# Nanobody variants against a carrier domain-containing protein

The target was a carrier domain-containing protein from Alphaproteobacteria.

Target sequence: MTDLTEWACTFVEQIDPSFSVLGKEARLGENLFTSGRLDSMALMNLLLEAEAQFGFTFTPEAFQDRRLQTIRGLAEVVENLKSVA

Starting nanobody, numbered sequentially: QVQLQESGGGLVQPGGSLRLSCAASGFTFSDYNMGWVRQAPGEGREWVSAINGDGSRTYYADSVKGRFTIARDNVKNTLYLLMDSLKSDDTAVYYCARFARLRGGHTFVKLYWGQGTQVTVSS

Modelled complex:
Amino acid sequence: MTDLTEWACTFVEQIDPSFSVLGKEARLGENLFTSGRLDSMALMNLLLEAEAQFGFTFTPEAFQDRRLQTIRGLAEVVENLKSVA
Amino acid sequence: QVQLQESGGGLVQPGGSLRLSCAASGFTFSDYNMGWVRQAPGEGREWVSAINGDGSRTYYADSVKGRFTIARDNVKNTLYLLMDSLKSDDTAVYYCARFARLRGGHTFVKLYWGQGTQVTVSS
């Protein structure tokens, strides 16, 4: 578990407290957009704040990656960005 | 108290241009990512554009790329949206938004919107 994934879970819980009812693996794997947990504005907010909080920058290709719609997928995309840099 | 005041909307013909402004007060403007969202009649809100705190990064929804430009003036605490090549599909109320953030990993600072400014694109 990374600081990013813990941070992201807290961010989602602050928007929708019912997120905390899910078990850890379910939280990391839920598609935050298609489940209705976050609307498009809230998802964009999460991604921009993640850049600010953790000091990375999405490439244009990564920013469009559908994996960014889950917390696990977000962590994978960010890890790939750090590996290439 | 957080205040966001949009202006610059109006009626414009297809292909026309408008510049929206958002005056911000009650918070440290440069600390926050900002954005524009819009809501067409009978639809949910959709994000249009976003800009980070120092203005070095900008983001656009696919539907507006190449036509709209977001900018901010951190001295005047003002957010802008320059809209060119307007289409009837751009008709909506446009809201200035201060993005939420999770400061220090624990303190949630919520999302705010202004009252909106109407943009109507019609012949």

All structures and binding effects described here were computed rather than measured, so however plausible, they remain predictions.

## 1. L102S

In the binder's CDR3, L102 lay against W7, T10 and F11 on a target helix. With serine there, predicted affinity fell sharply, and the complex could not be modelled reliably. Serine was probably too small and polar to cover this largely aromatic patch.

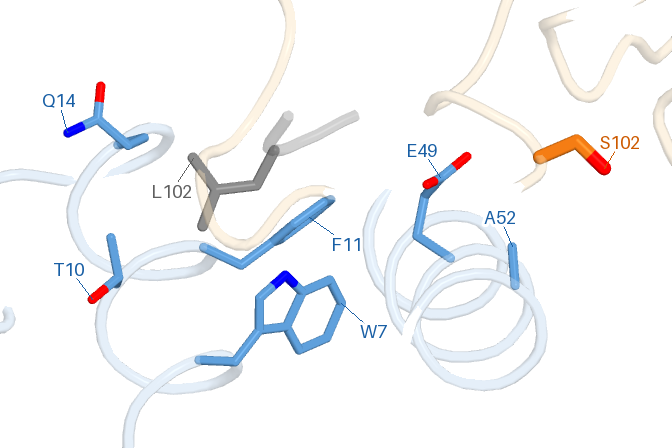
L102S overlaid on the parent's pose near target W7, T10 and F11, with the old side chain gray, the new one orange and target residues blue. Throughout, dashed lines are the polar contacts of just the one model drawn; some don't hold up in repeat predictions, and the text doesn't count them.

## 2. R101P, R103K and L111P

Within CDR3, R101 touched target E49 and L111 touched target M41, while R103 had no consistent partner. Predicted affinity was lower for the triple variant. Its placement was uncertain, and the loss could not be assigned to any one mutation.

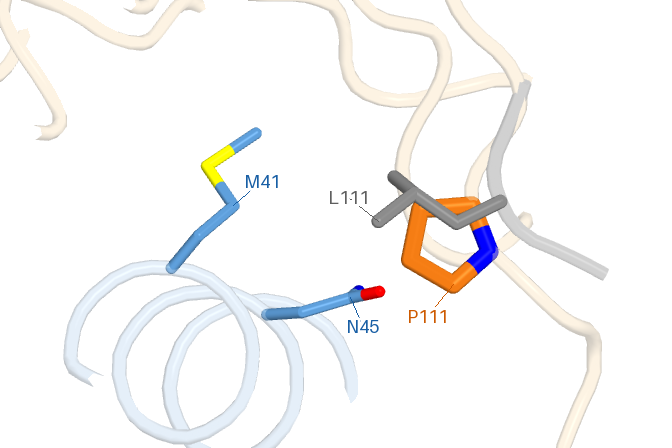
L111P overlaid on the parent's pose beside target M41 and N45.

## 3. N33I

N33 in CDR1 formed a hydrogen bond to target E49. Isoleucine brought a large predicted loss and left no dependable binding geometry. Its side chain cannot make that bond, which may have mattered in this particular parent.

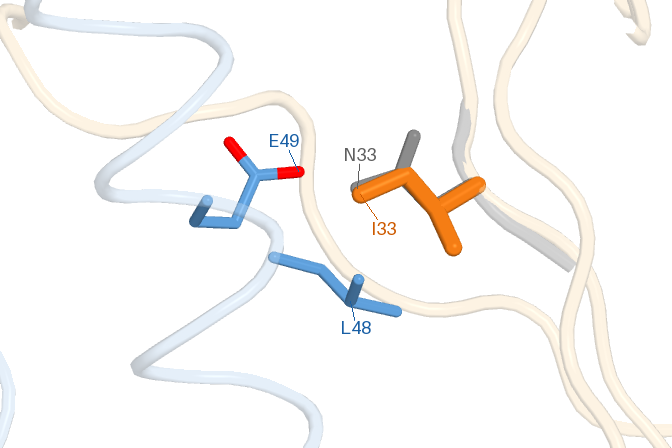
N33I superimposed on the parent's pose near target L48 and E49.

## 4. N33Y, A100N and R101N

Binder N33 and R101 both contacted target E49, and the backbone of A100 hydrogen-bonded to target N45. Predicted affinity dropped steeply when all three were replaced. No convincing pose emerged, though larger side chains at 33 and 100 might have crowded the target helix.

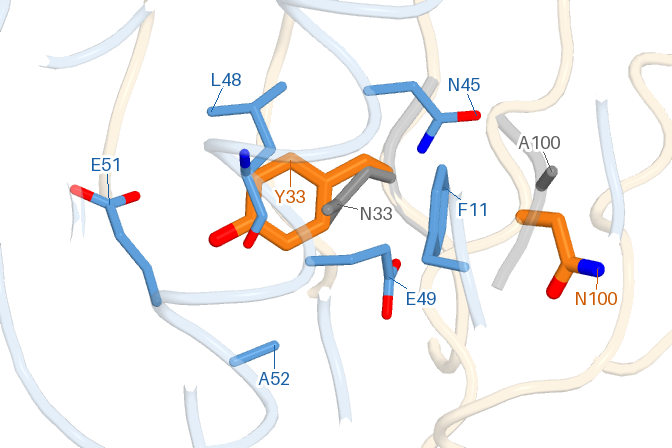
A100N and N33Y overlaid on the parent's pose near target F11, N45, L48 and E49.

## 5. F108D

F108 in CDR3 rested on target Q14 and I15. The aspartate variant had much lower predicted affinity and could not be placed with confidence. Trading a broad ring for a short, charged group likely removed useful nonpolar packing.

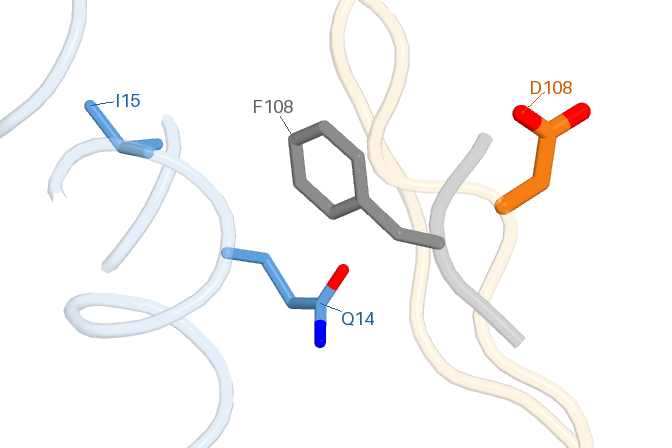
F108D superimposed on the parent's pose beside target Q14 and I15.

## 6. A100S, R101N and L111T

Binder A100, R101 and L111 met target N45, E49 and M41, respectively. Changing them to small polar residues gave a large predicted loss. Without a trustworthy pose, the cause stayed unresolved, and the starting design remained the parent.

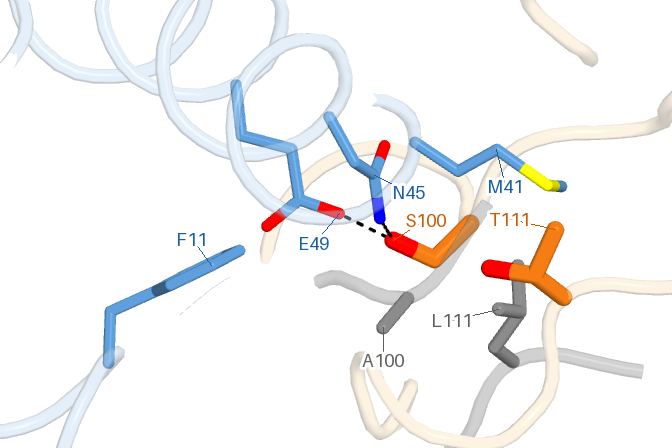
A100S and L111T with target F11, M41, N45 and E49.

## 7. L111P

Binder L111, which leaned on target M41, was now changed alone. Predicted affinity rose sharply, and this variant became the parent. P111 made no lasting target contact, but new backbone hydrogen bonds linked binder L102 to target E49 and binder G104 to target Q53. Proline restricts the backbone and may have settled CDR3 into a better-fitting shape. The loss in variant 2 therefore pointed to the accompanying mutations.

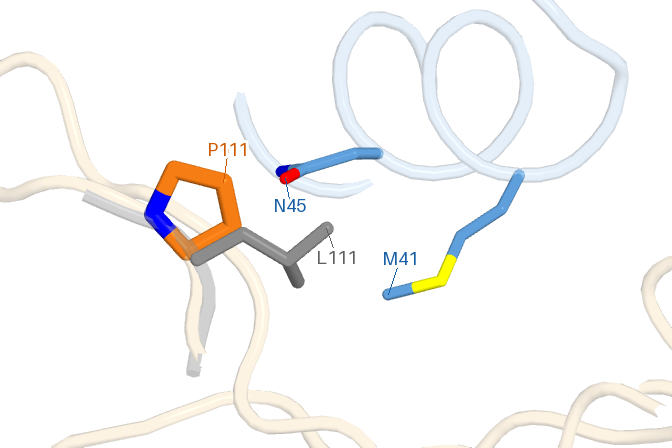
L111P with target M41 and N45.

## 8. F99S

The ring of F99 in CDR3 sat among target M41, M44, N45 and L48. Predicted affinity was far lower with serine. S99 touched and hydrogen-bonded to target N45, and binder A50 reached target M44, but binder A100 lost its backbone bond to N45. The new contacts apparently could not replace the ring's hydrophobic coverage.

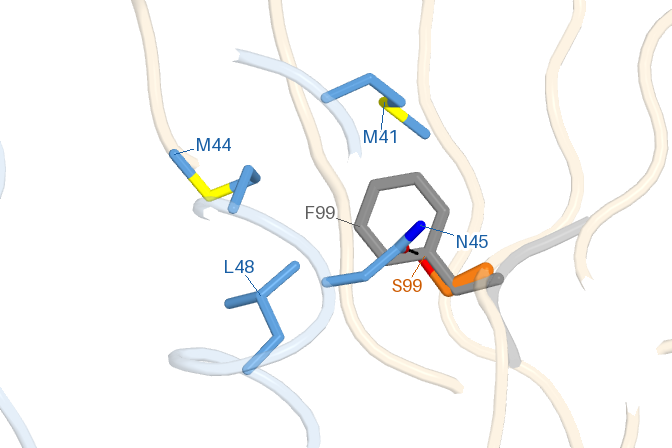
F99S with target M41, M44, N45 and L48.

## 9. A50V, R57K and L102A

In CDR2, A50 grazed target M44 and L48, while R57 touched target T57 and formed a salt bridge with E51. Binder L102 covered target W7, T10 and F11, with backbone bonds to W7 and E49. The predicted loss was large, and no reliable pose remained. Shortening L102 was a plausible cause, given variant 1, but was not isolated here.

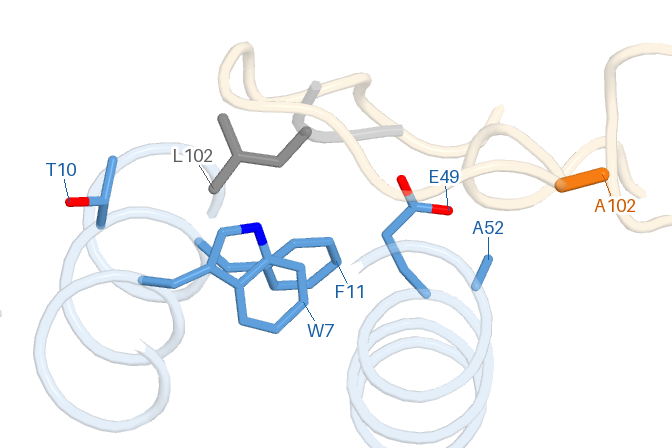
L102A overlaid on the parent's pose near target W7, T10 and F11.

## 10. D54S

D54 in CDR2 had no persistent contact with the target. Predicted affinity was essentially unchanged with serine, and the parent was kept. S54 found no partner either, suggesting that this position contributed little.

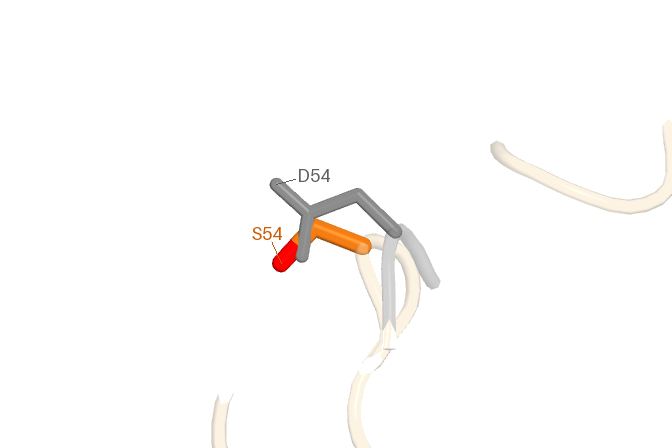
D54S, with no target residue near enough to draw.

## 11. F99Q, A100R and P111H

Binder F99 covered target M41, M44, N45 and L48, A100 touched target F11 and bonded to N45, and P111 made no stable contact. Mutating them together sent predicted affinity far down. The pose was uncertain, so lost ring packing, crowding at 100 and a looser loop all remained possible explanations.

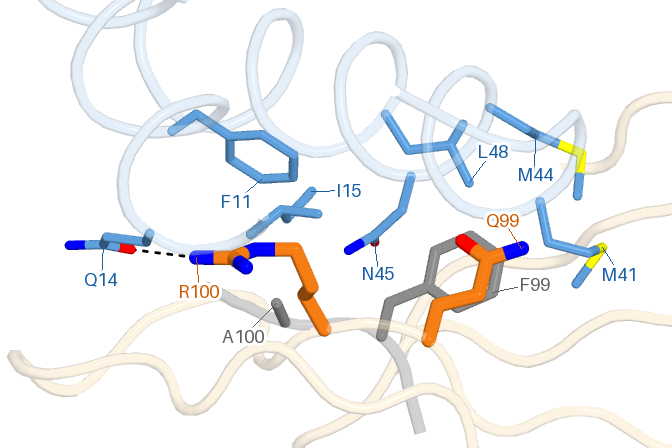
F99Q and A100R with target F11, M41, M44, N45 and L48.

## 12. F99Y

This mutation added a hydroxyl to the binder ring facing target M41, M44, N45 and L48. Predicted affinity held about level, and the parent retained phenylalanine. Tyrosine contacted the same residues, which suggested that the aromatic ring was the useful feature.

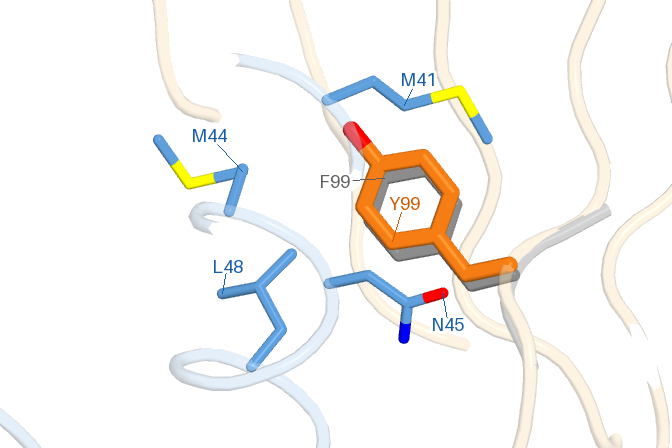
F99Y with target M41, M44, N45 and L48.

## 13. R103K

Binder R103 only brushed target E49 and Q53. Lysine produced no appreciable predicted change and was not carried forward. It preserved both the charge and the glancing contacts. This tolerance made R101P the likelier source of the loss in variant 2.

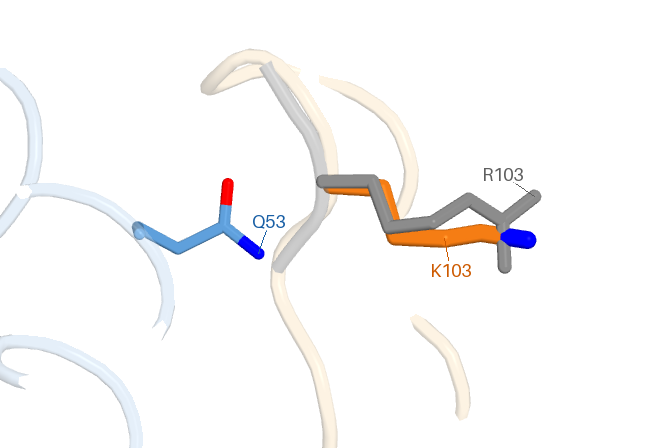
R103K beside target Q53.

## 14. A100L

The methyl group of binder A100 sat by target F11, with its backbone bonded to target N45. Predicted affinity fell heavily with leucine. The complex could not be modelled confidently, but the simplest inference was that a larger side chain did not fit where the backbone approached so closely.

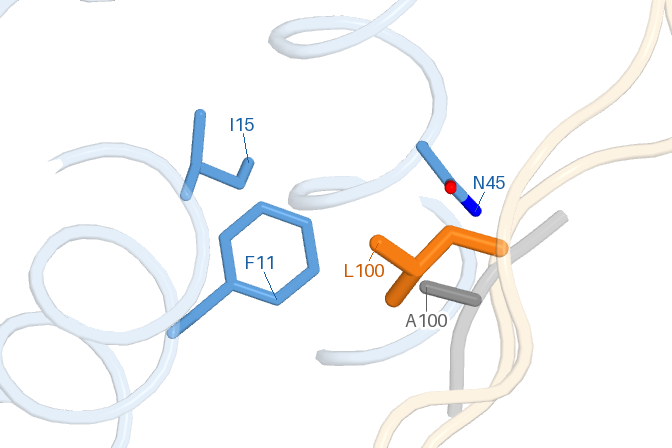
A100L superimposed on the parent's pose near target F11, I15 and N45.

## 15. R101K, G104I and F108S

Binder R101 formed a salt bridge with target E49, G104 made a backbone bond to target Q53, and F108 lay on target Q14. The combination gave a large predicted loss. K101 only skimmed E49, I104 grazed target W7 and Q53, and S108 hydrogen-bonded to Q14.

Binder A100 also lost its contact with target F11, and L102 its backbone bond to W7. New contacts from binder R45, W47 and Y59 to target S40, F63 and M44, respectively, seemingly could not offset the loosening of CDR3.

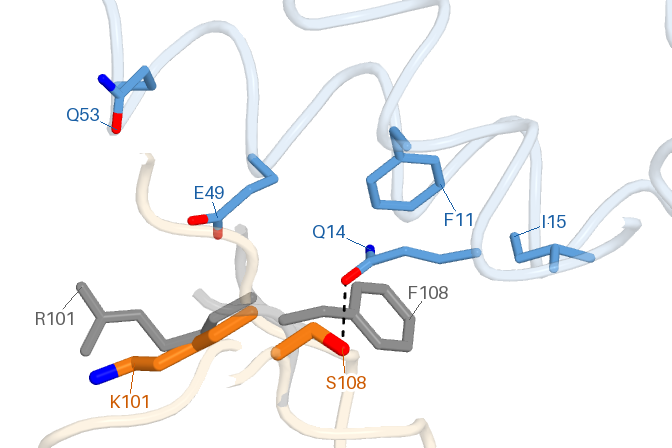
F108S and R101K with target Q14, I15 and E49.

## 16. N33I, Y59E and G104P

In the parent, binder N33 now rested on target L48, without its earlier bond to E49. Y59 in CDR2 touched target L48 and F63 and hydrogen-bonded to E51, while the binder's G104 backbone bonded to target Q53. Predicted affinity was higher with the three mutations, and all were kept.

I33 packed against target L48 and E49, E59 retained only target F63, and P104 lay against target W7 and Q53. Binder R103 and F108 gained packing on target Q53 and I15, respectively, although F99 lost target L48. Proline may have stiffened the loop while adding nonpolar surface, but no single mutation could be credited. N33I had been costly alone in variant 3, so its effect may have depended on the surrounding sequence.

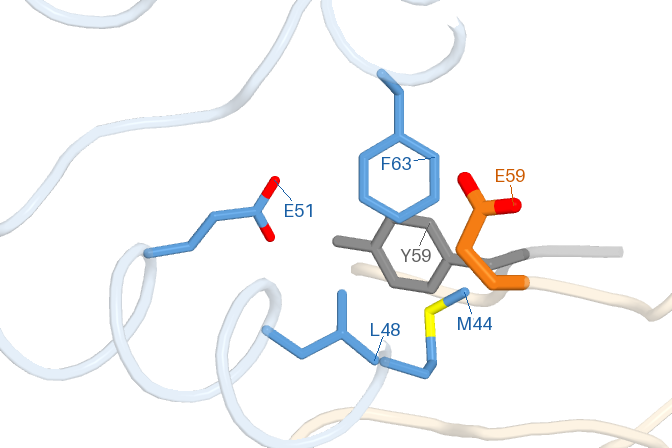
Y59E with target M44, L48, E51 and F63.

## What the target wants from a binder

The best design was variant 16, carrying N33I, Y59E, G104P and L111P, with a confidently modelled interface and far higher predicted affinity than the start.

Final sequence: QVQLQESGGGLVQPGGSLRLSCAASGFTFSDYIMGWVRQAPGEGREWVSAINGDGSRTEYADSVKGRFTIARDNVKNTLYLLMDSLKSDDTAVYYCARFARLRPGHTFVKPYWGQGTQVTVSS

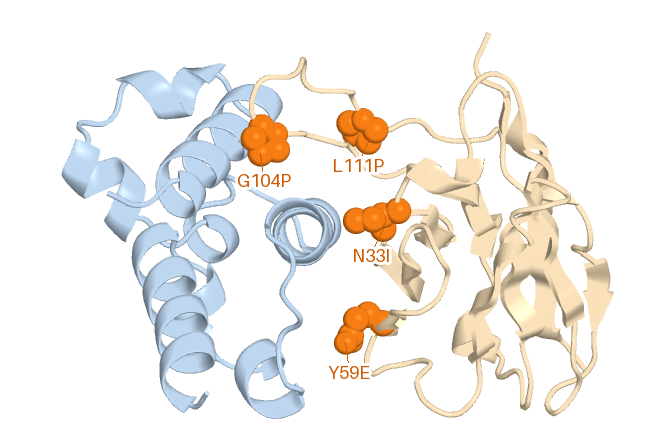
The final complex, with the target pale blue, the binder pale orange and side chains that differ from the start as orange spheres.

The predictions favored a closely fitted, largely hydrophobic CDR3. That meant an aromatic ring at 99 over target M41, M44 and N45, a small alanine at 100 with its backbone bonded to N45, leucine at 102 against target W7, T10 and F11, and phenylalanine at 108 by target Q14 and I15. Proline at 111 gave the only predicted gain from a single mutation, probably through loop shape, whereas I33, E59 and P104 were favored only as a set.

Around this core, framework V37, W47 and W113 covered target M41, binder R57 paired with target E51, and binder R101 lay on target E49, although none was varied alone. Positions 54 and 103 tolerated the mild changes tried. The predictions argued against bulk at 100 and against small polar or charged replacements for the hydrophobic side chains at 99, 102 and 108, even where these offered a new hydrogen bond.